Redesigning a minibinder for a PilZ domain-containing protein, mutant by mutant

The target is a PilZ domain-containing protein.

Target sequence: MSKHKERRYYPRTKVKLPVVRMAGDDLVDGEIEDLSLGGAFIRCSAMPNGKDNFHMVISARGRLISITGEMAWKDVHKFNNKATFRGMGVRFSQILLGDRQFLRDVIAEHHKNKFIAWLPGRRKAHPKD

Starting binder sequence: SFERFRPKNHRLIEEFQRRLKELGLEDLSDEEVMKLFKIELRELVKEDRKEEEAERRRNGGPQ

Structure prediction before any mutation:
């Protein structure tokens, strides 16, 4: 059975989740502002050193999840001849299967709650593909 | 430094979350959970430094 392309990915979902990244003996605080199954945008004040691969821990619905990630792109704000790192797009390179499935559930619950908030029992038709 | 978090982080997280449950702290917000976890991580780093220094003294501190 051929699987269709993952066009039904949950797109980037706006969230606010705390994250900490390990940088040697330092902890770099951050906040996830967008989340998908394969990555996130993280607002944080320090860029990863050298290699793009780093370790971080997020909390979602009270569960801590350990993730190895890579910086895919950086968000830099330029002002008065200074460039300030404000955050980055992260691709998740290693995450336990159970934790990935939990993130899927978190994303799905987010969409369910958003849907319920604007629908008072509407009989909305769902064209199915 | 990156390697010392690879395999042990899952055990650390499981142990931390078990401790929260034992203390009745199962309804914390994500921000509260992360705040407490960071305290645990900082203590782990301090203990690692103490162990490294103690091993250096036991081994005669070859340079």
């Amino acid at each position: 059975m051929s699987k269709h392309k993952e066009r039904r990915y949950y797109p980037r979902t706006k969230v606010k989740l705390p994250v900490v990244r390990m940088a040697g003996d330092d902890l770099v605080d951050g906040e996830i502002e967008d989340l998908s199954l394969g990555g996130a945008f993280i607002r944080c004040s320090a860029m990863p050193n050298g290699k793009d691969n780093f370790h971080m821990v997020i909390s979602a619905r009270g569960r801590l999840i350990s993730i190895t990630g890579e910086m895919a792109w950086k968000d830099v704000h330029k002002f008065n001849n200074k460039a300030t790192f404000r955050g980055m797009g992260v691709r998740f390179s290693q995450i336990l299967l159970g934790d990935r499935q939990f993130l899927r559930d978190v994303i799905a619950e987010h969409h369910k709650n958003k849907f319920i908030a604007w629908l008072p029992g509407r009989r909305k038709a769902h064209p199915k593909d | 430094s990156f390697e010392r978090f690879r395999p042990k982080n899952h055990r650390l997280i499981e142990e931390f979350q078990r401790r929260l449950k034992e203390l009745g702290l199962e309804d914390l917000s994500d921000e509260e959970v992360m705040k407490l976890f960071k305290i645990e991580l900082r203590e782990l780093v301090k203990e690692d430094r103490k162990e490294e220094e103690a091993e250096r003294r036991r081994n005669g501190g070859p340079q």

Nothing here was measured in a lab: the structures are computed models, and each effect was called from a structure prediction model's own score of the interface.

The first mutant carried Gln17Asp + Phe37Leu, and its parent, meaning the best design so far, was the starting binder. Gln17, on the binder's first helix, packed against the target's Leu64 and hydrogen-bonded to its backbone. Phe37, on the second helix, packed on the target's Val57 and Leu64. The mutant would presumably show much weaker predicted binding than the parent. Leu37 kept both contacts, but Asp17 only grazed Leu64. Aspartate is shorter than glutamine, so it probably could not reach as far, though the effect of Phe37Leu cannot be separated out.

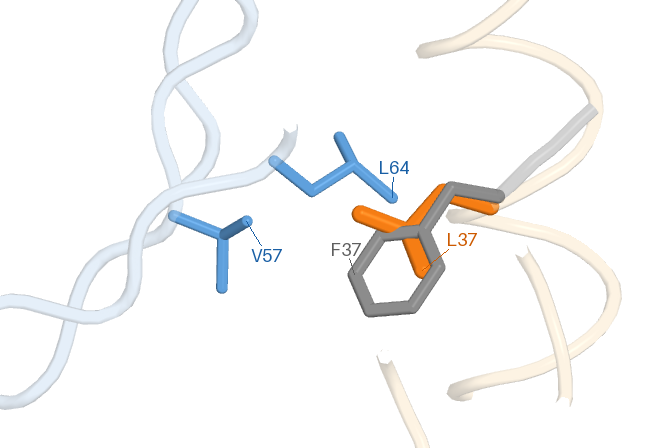
Phe37Leu near the target's Val57 and Leu64, with the old side chain in gray, the new one in orange and the target's residues in blue. The close-ups each come from a single predicted structure, whose polar contacts are dashed; the text goes by what most predictions agree on, which may be fewer bonds.

The next mutant combined Phe37Glu + Arg42Phe. In the parent, Phe37 sat on the target's Val57 and Leu64, while Arg42, further along the same helix, lay against the target's Leu27. Entry note: this mutant was predicted to bind the target far less tightly than the parent. The model could not settle on a docked arrangement, so there were no new contacts to read. A likely contributor is the negative charge of Glu37, which suits an oily patch poorly.

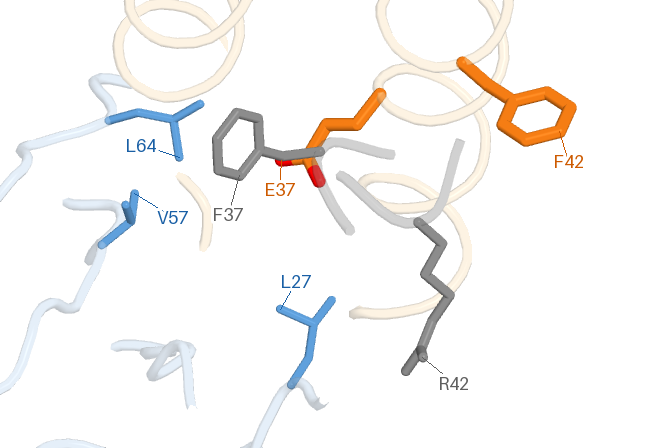
Arg42Phe and Phe37Glu, laid onto the earlier design's pose, near the target's Leu27, Val57 and Leu64.

Asp30Asn + Phe37Met came next. Asp30, on the second helix, packed on the target's Pro18, Ser59 and Ala60, and hydrogen-bonded to Ser59 and to the backbone of Ala60, Arg61 and Gly62. Phe37 was again the residue on Val57 and Leu64. The prediction for the pair: a worse binder. Asn30 kept all of Asp30's contacts, Met37 kept only Leu64, and the binder's Arg49 lost its contact with the target's Asp25. Asparagine lacks aspartate's charge, which may have made the same hydrogen bonds weaker.

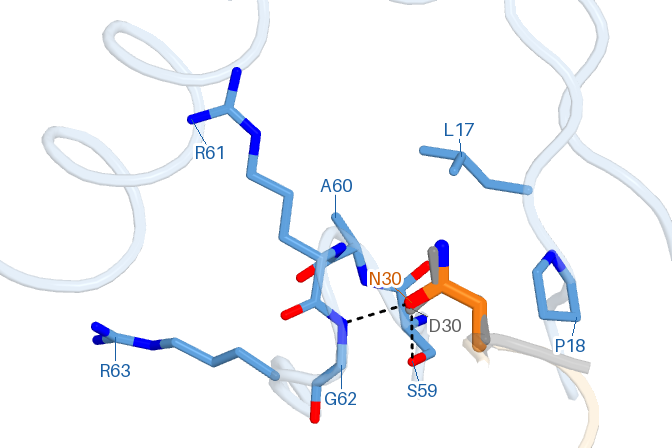
Asp30Asn near the target's Leu17, Pro18, Ser59, Ala60, Arg61, Gly62 and Arg63.

Another mutant joined Phe2Met + Phe5Tyr + Arg42Asp. Phe2, at the start of the first helix, packed on the target's Phe54 and His55. Phe5 only brushed the target's Gly24, and Arg42 rested on Leu27. Incorporating the three replacements was predicted to reduce affinity sharply. No reliable docked pose emerged. One plausible reason is that Asp42 put a negative charge near a stretch of target that already carries Asp25 and Asp29.

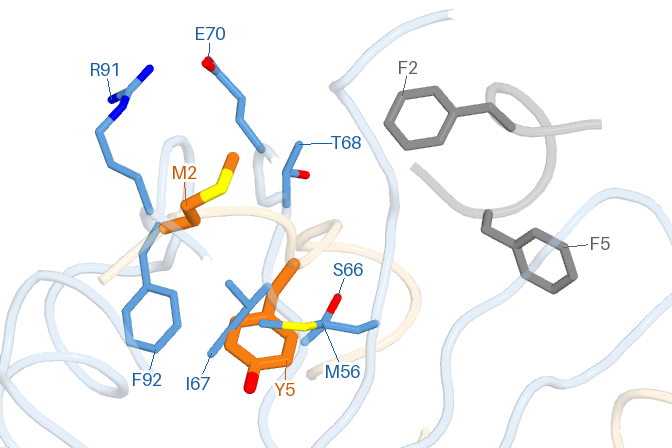
Phe2Met and Phe5Tyr, laid onto the earlier design's pose, near the target's Met56, Ser66, Ile67, Thr68, Glu70, Arg91 and Phe92.

His10Lys + Ile13Phe changed two neighbors on the first helix. His10 packed on the target's Leu96, and Ile13 on its Val57, Leu64 and Ser66. The mutant would presumably show weaker predicted binding than the parent. Lys10 still met Leu96, but Phe13 lost Leu64, Gln17 lost its hydrogen bond there, and the binder's Val45 and Arg49 let go of Asp25. Phenylalanine is bulkier than isoleucine and may have fitted less well.

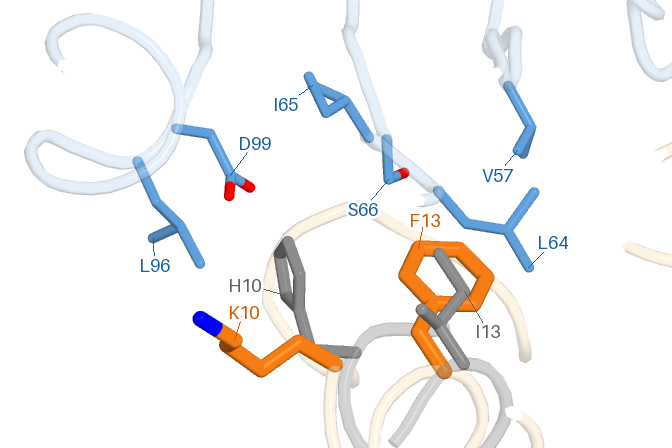
Ile13Phe and His10Lys near the target's Val57, Leu64, Ile65, Ser66, Leu96 and Asp99.

Met34Gln + Lys38Asn altered the second helix. Met34 packed on the target's Pro18, Val19, Val20 and Ile58. Lys38 lay against Val20, Leu27 and Asp29, forming a salt bridge with Asp29. Entry note: this mutant was predicted to bind the target far less tightly than the parent. Its docking could not be modelled with confidence. Neutral asparagine cannot form a salt bridge with Asp29, which probably contributed.

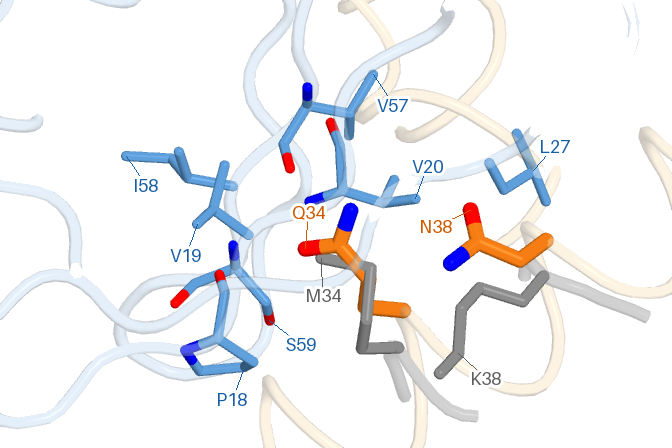
Met34Gln and Lys38Asn, laid onto the earlier design's pose, near the target's Pro18, Val19, Val20, Leu27, Val57, Ile58 and Ser59.

Ser1Asn + Phe37Asp paired a replacement at the loose front end, where Ser1 just touched the target's Gly24, with one at Phe37, still packed on Val57 and Leu64. The prediction: a much worse binder. Again the complex had no dependable pose. As with glutamate, a charged aspartate probably sits badly against two oily side chains.

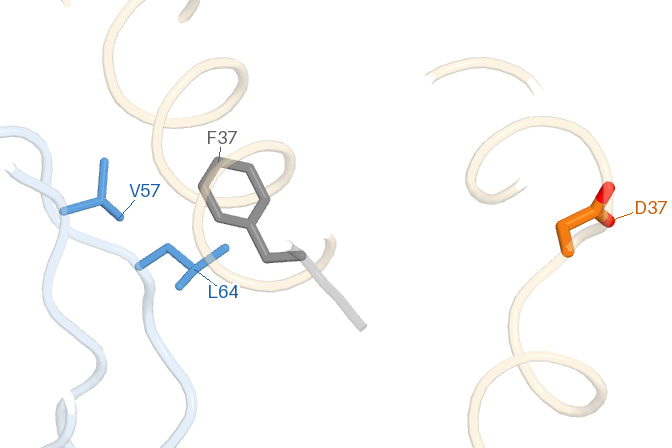
Phe37Asp, laid onto the earlier design's pose, near the target's Val57 and Leu64.

Phe5Ala + Leu41Ile followed. Phe5 made only a glancing contact with Gly24, while Leu41, on the second helix, packed on the target's Met22 and Leu27. Incorporating both was predicted to leave affinity about unchanged. Ala5 had no lasting contact, and Ile41 kept Leu27 but not Met22, which the binder's Phe37 picked up instead. Isoleucine and leucine are similarly oily and equal in size, which may be why the swap was tolerated.

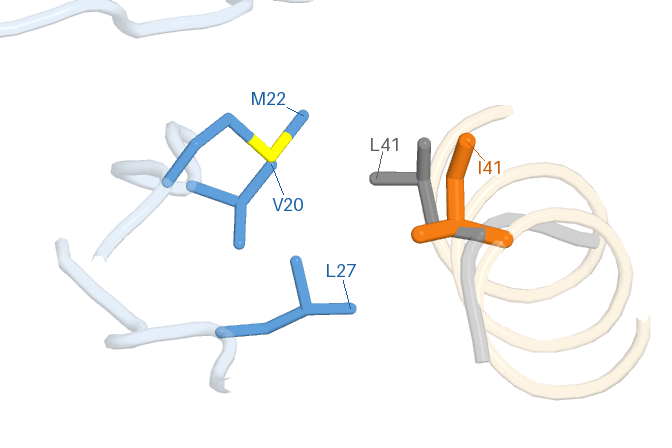
Leu41Ile near the target's Val20, Met22 and Leu27.

Val45Ile + Ala54Glu worked toward the far end of the second helix. Val45 packed on the target's Asp25, and Ala54 touched nothing on the target. The mutant would presumably show predicted binding on par with the parent. Ile45 kept Asp25 and added Leu27, while Glu54 remained out of contact. The larger isoleucine probably reached a little further, but the added contact brought no clear predicted gain in this pairing.

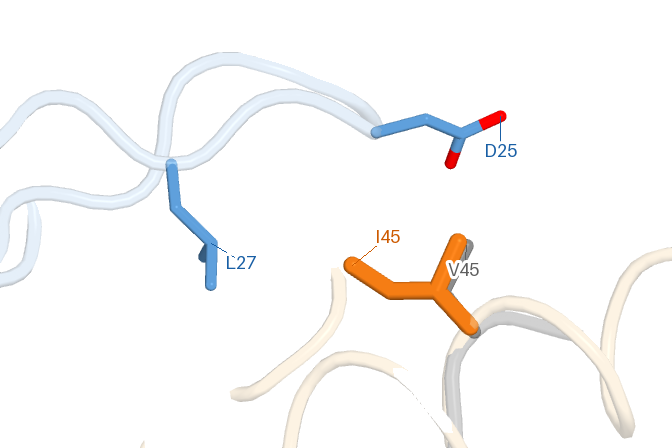
Val45Ile near the target's Asp25 and Leu27.

Phe5Tyr + Ile13Val + Met34Gln touched both helices. Phe5 grazed Gly24, Ile13 packed on Val57, Leu64 and Ser66, and Met34 covered Pro18, Val19, Val20 and Ile58. Entry note: this mutant was predicted to bind the target less tightly than the parent. Gln34 gained hydrogen bonds to Ser59 and to the backbone of Val57, but Asp30 lost its bonds to Ser59 and the backbone of Ala60. Val13 no longer met Ser66, perhaps because valine is smaller than isoleucine.

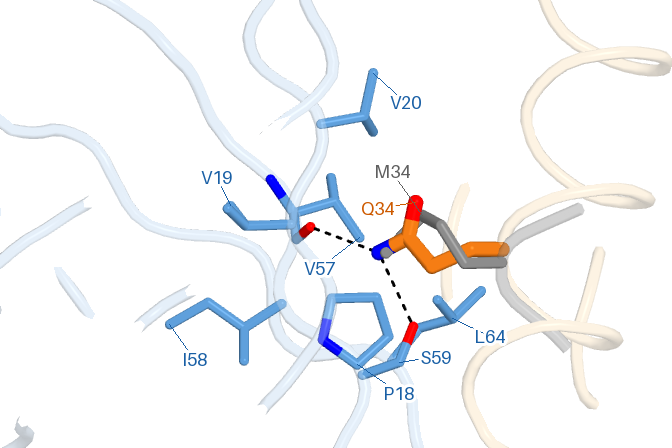
Met34Gln near the target's Pro18, Val19, Val20, Val57, Ile58, Ser59 and Leu64.

Phe5Ile + Gln17Glu + Phe37Met revisited three positions. Phe5 barely met Gly24, Gln17 packed on Leu64 and bonded to its backbone, and Phe37 lay on Val57 and Leu64. The prediction: no real change in binding. Ile5 reached the target's Met22, and Glu17 kept both of Gln17's interactions. Met37 held only Leu64, while the binder's Met34 gained Val57. Glutamate is about as long as glutamine, which probably explains how it kept its reach where aspartate had not.

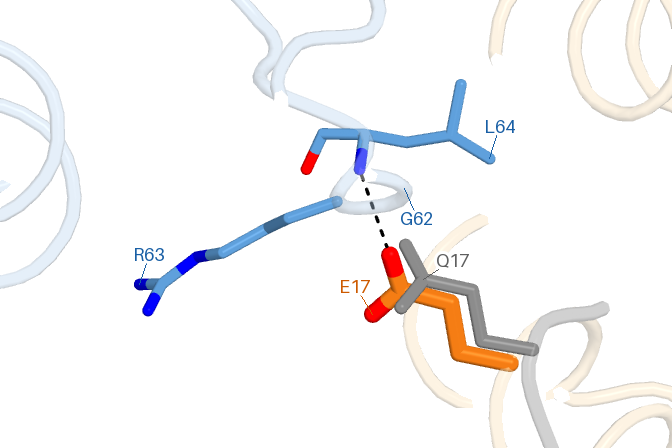
Gln17Glu near the target's Gly62, Arg63 and Leu64.

Phe2Tyr + His10Arg + Lys38Trp replaced the residue on Phe54 and His55, the one on Leu96, and the one bridging to Asp29. Incorporating them was predicted to reduce affinity sharply. The model gave no trustworthy placement. Tryptophan is large and uncharged, so it could not answer Asp29's negative charge, a likely part of the problem.

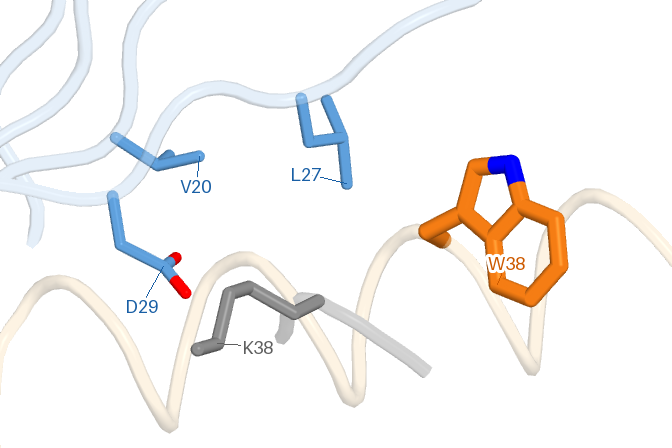
Lys38Trp, laid onto the earlier design's pose, near the target's Val20, Leu27 and Asp29.

Phe2Leu + Asp30Glu + Lys38Glu changed the aromatic residue on Phe54 and His55, the aspartate bonded to Ser59 and the backbone of Ala60, Arg61 and Gly62, and the lysine paired with Asp29. The mutant would presumably show much weaker predicted binding than the parent. Once more, no convincing complex formed. Glu38 would set a negative charge where Lys38 had met Asp29, so repulsion is a reasonable suspect.

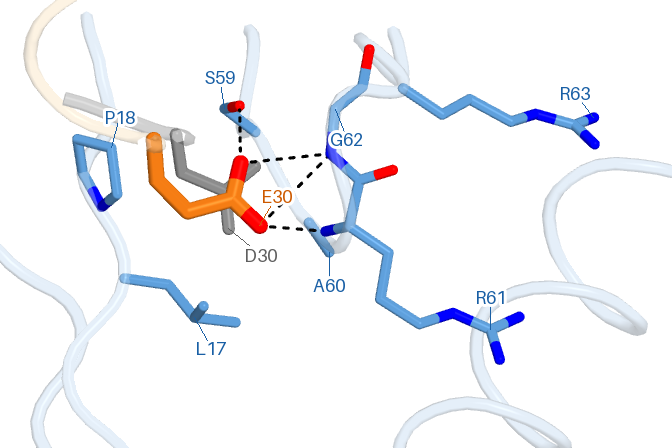
Asp30Glu near the target's Leu17, Pro18, Ser59, Ala60, Arg61, Gly62 and Arg63.

His10Ile + Val45Ile paired one replacement on each helix. His10 packed on the target's Leu96 and Val45 on its Asp25. Entry note: this mutant was predicted to bind the target more tightly than the parent. Ile10 stayed on Leu96, while Ile45 spanned Met22, Asp25 and Leu27. Phe2 also added Asn53 and a hydrogen bond from its own backbone to His55, and Arg6 bonded to the backbone of Ser66. More oily surface facing Leu96 and Leu27 probably helped. Both replacements were kept, and this mutant became the new parent.

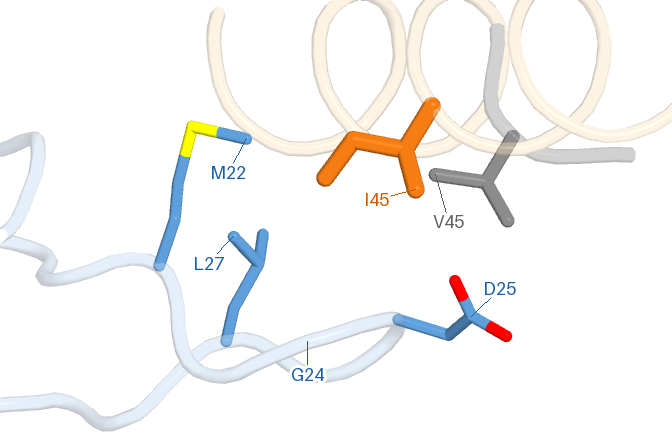
Val45Ile near the target's Met22, Gly24, Asp25 and Leu27.

Ile39Val + Asp48Asn altered two second-helix residues that made no steady contact with the target. The prediction: a worse binder. The new residues did not touch the target either. Elsewhere, Arg6 lost its hydrogen bonds to Ser66 while gaining contact with His55, and Ile45 lost Met22. Those losses fit the result, but the contacts do not show how such distant replacements caused them.

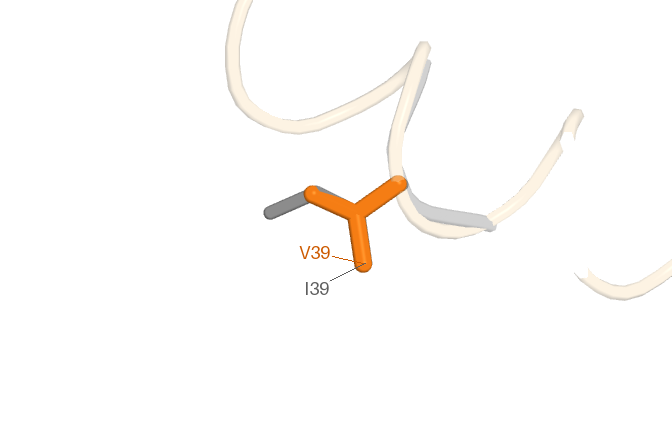
Ile39Val, with no target residue close enough to be drawn.

Ile10His + Glu40Asp returned position 10 to histidine and shortened Glu40, which had no steady contact. Ile10 had packed on Leu96. Incorporating the pair was predicted to reduce affinity sharply. The binder shifted on the target, His10 lost Leu96, and Asp40 only skimmed Lys124. Phe2 lost Phe54 and its backbone bond to His55, and Phe5 lost Met22. Histidine is more polar than isoleucine, so it may have held Leu96 less well, though Glu40Asp could have contributed.

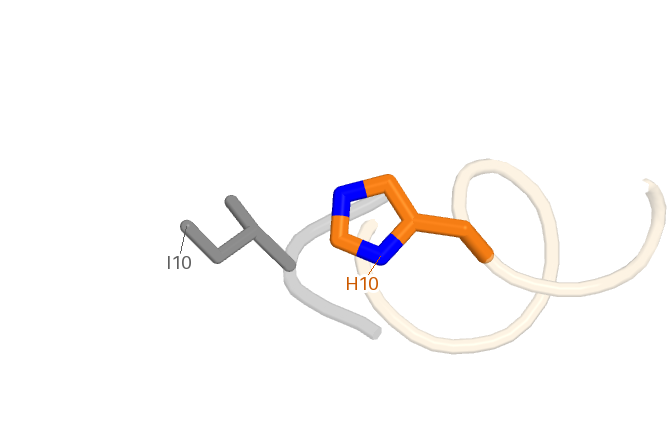
Ile10His, with the old binder laid onto the new pose and no target residue close enough to be drawn.

Ile10Ser + Ile13Phe + Gln17Gly hit three contact residues on the first helix: Ile10 on Leu96, Ile13 on Val57, Leu64 and Ser66, and Gln17 on Leu64 and its backbone. The mutant would presumably show much weaker predicted binding than the parent. Phe13 kept its contacts and added Ile65, but Ser10 and Gly17 held nothing, and Phe2 lost Asn53, Phe54 and its bond to His55. Serine and glycine are probably too small to replace what was removed.

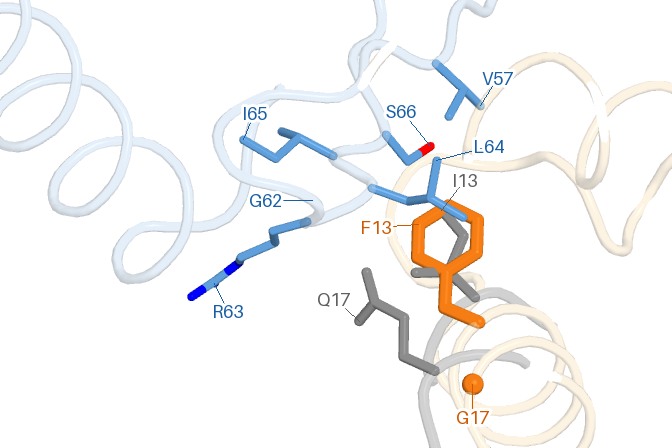
Ile13Phe and Gln17Gly near the target's Val57, Gly62, Arg63, Leu64, Ile65 and Ser66.

Met34Glu + Ile45Leu changed two oily residues on the second helix. Met34 now packed on Pro18, Val19, Val20, Val57, Ile58 and Leu64, and Ile45 on Met22, Asp25 and Leu27. Entry note: this mutant was predicted to bind the target about as tightly as the parent. Glu34 kept only Pro18 and Val19, and Leu45 kept Met22 and Leu27. The contacts do not explain why losing so much of Met34's packing carried no clear cost.

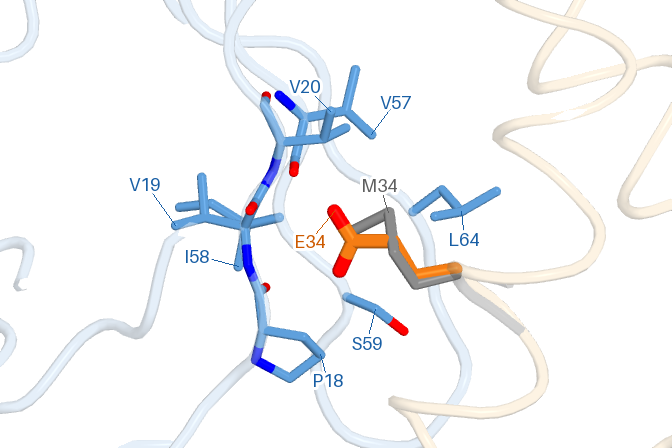
Met34Glu near the target's Pro18, Val19, Val20, Val57, Ile58, Ser59 and Leu64.

Asn9Leu + Asp48Asn + Lys50Glu came next. Asn9, on the first helix, hydrogen-bonded to the target's Ser66, while Asp48 and Lys50 made no steady contact. The prediction: a better binder. Leu9 packed on His55, Val57 and Ser66, Asn48 and Glu50 stayed clear of the target, and Arg6 lost its bonds to Ser66. Leucine's oily side chain probably suits Val57 better than polar asparagine, though the other two replacements may have played a part. All three were carried forward.

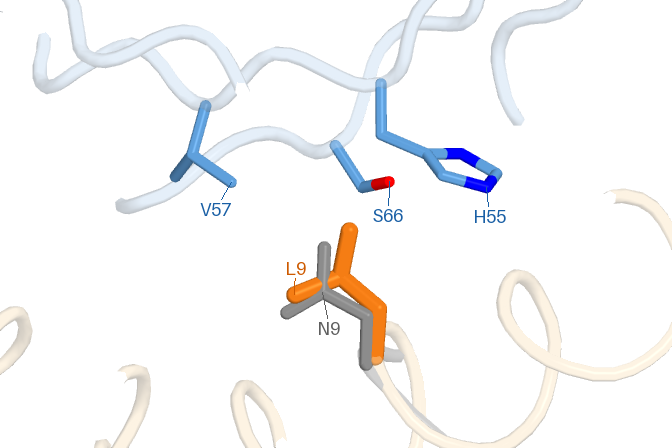
Asn9Leu near the target's His55, Val57 and Ser66.

That mutant is the overall best, with far stronger predicted binding than the starting design. It carries Asn9Leu, His10Ile, Val45Ile, Asp48Asn and Lys50Glu.

Best design sequence: SFERFRPKLIRLIEEFQRRLKELGLEDLSDEEVMKLFKIELRELIKENREEEEAERRRNGGPQ

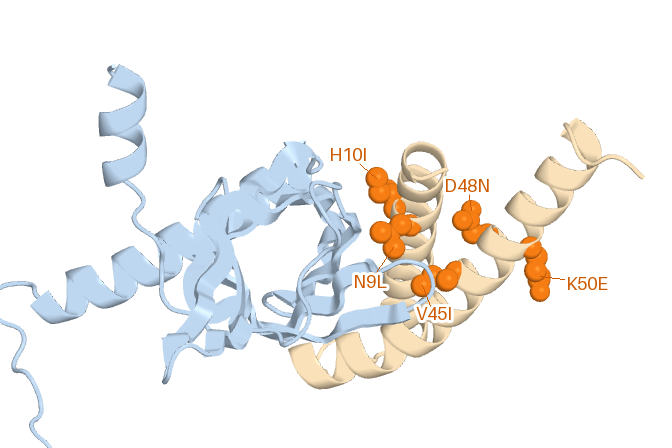
The whole final complex, with the target in pale blue, the binder in pale orange, and the side chains that differ from the start as orange spheres.

What do the predictions favor against this target? Along the first helix, mostly oily side chains: phenylalanine at 2, leucine at 9, and isoleucine at 10 and 13, facing the target's Phe54, His55, Val57, Leu64 and Leu96. Every mutant that changed Phe2 was predicted to be much worse, and every one that changed Ile13 was predicted to be worse, but always with other replacements alongside. Position 17 favors a side chain long enough to reach Leu64's backbone: glutamine or glutamate, rather than aspartate or glycine.

On the second helix, the predictions favor aspartate at 30, where it bonds to Ser59 and the backbone beside it, and lysine at 38, opposite Asp29. Position 37 favors an oily residue. Phenylalanine is the safest choice, methionine was tolerated once, and both mutants with an acid there did badly. Isoleucine or leucine serves at 41 and 45, near Met22 and Leu27. Arg42 is best left alone, since both mutants that replaced it were predicted to be far worse. Position 34 is less clear: glutamine appeared only in mutants predicted to bind less well than their parent, yet glutamate cost nothing obvious.

The main things to avoid are negative charge at position 37, against Val57 and Leu64, or at position 38, close to Asp29, and short or polar residues opposite Leu96. Residues away from the interface deserve care too, because Ile39Val + Asp48Asn was predicted to reduce affinity without either residue touching the target.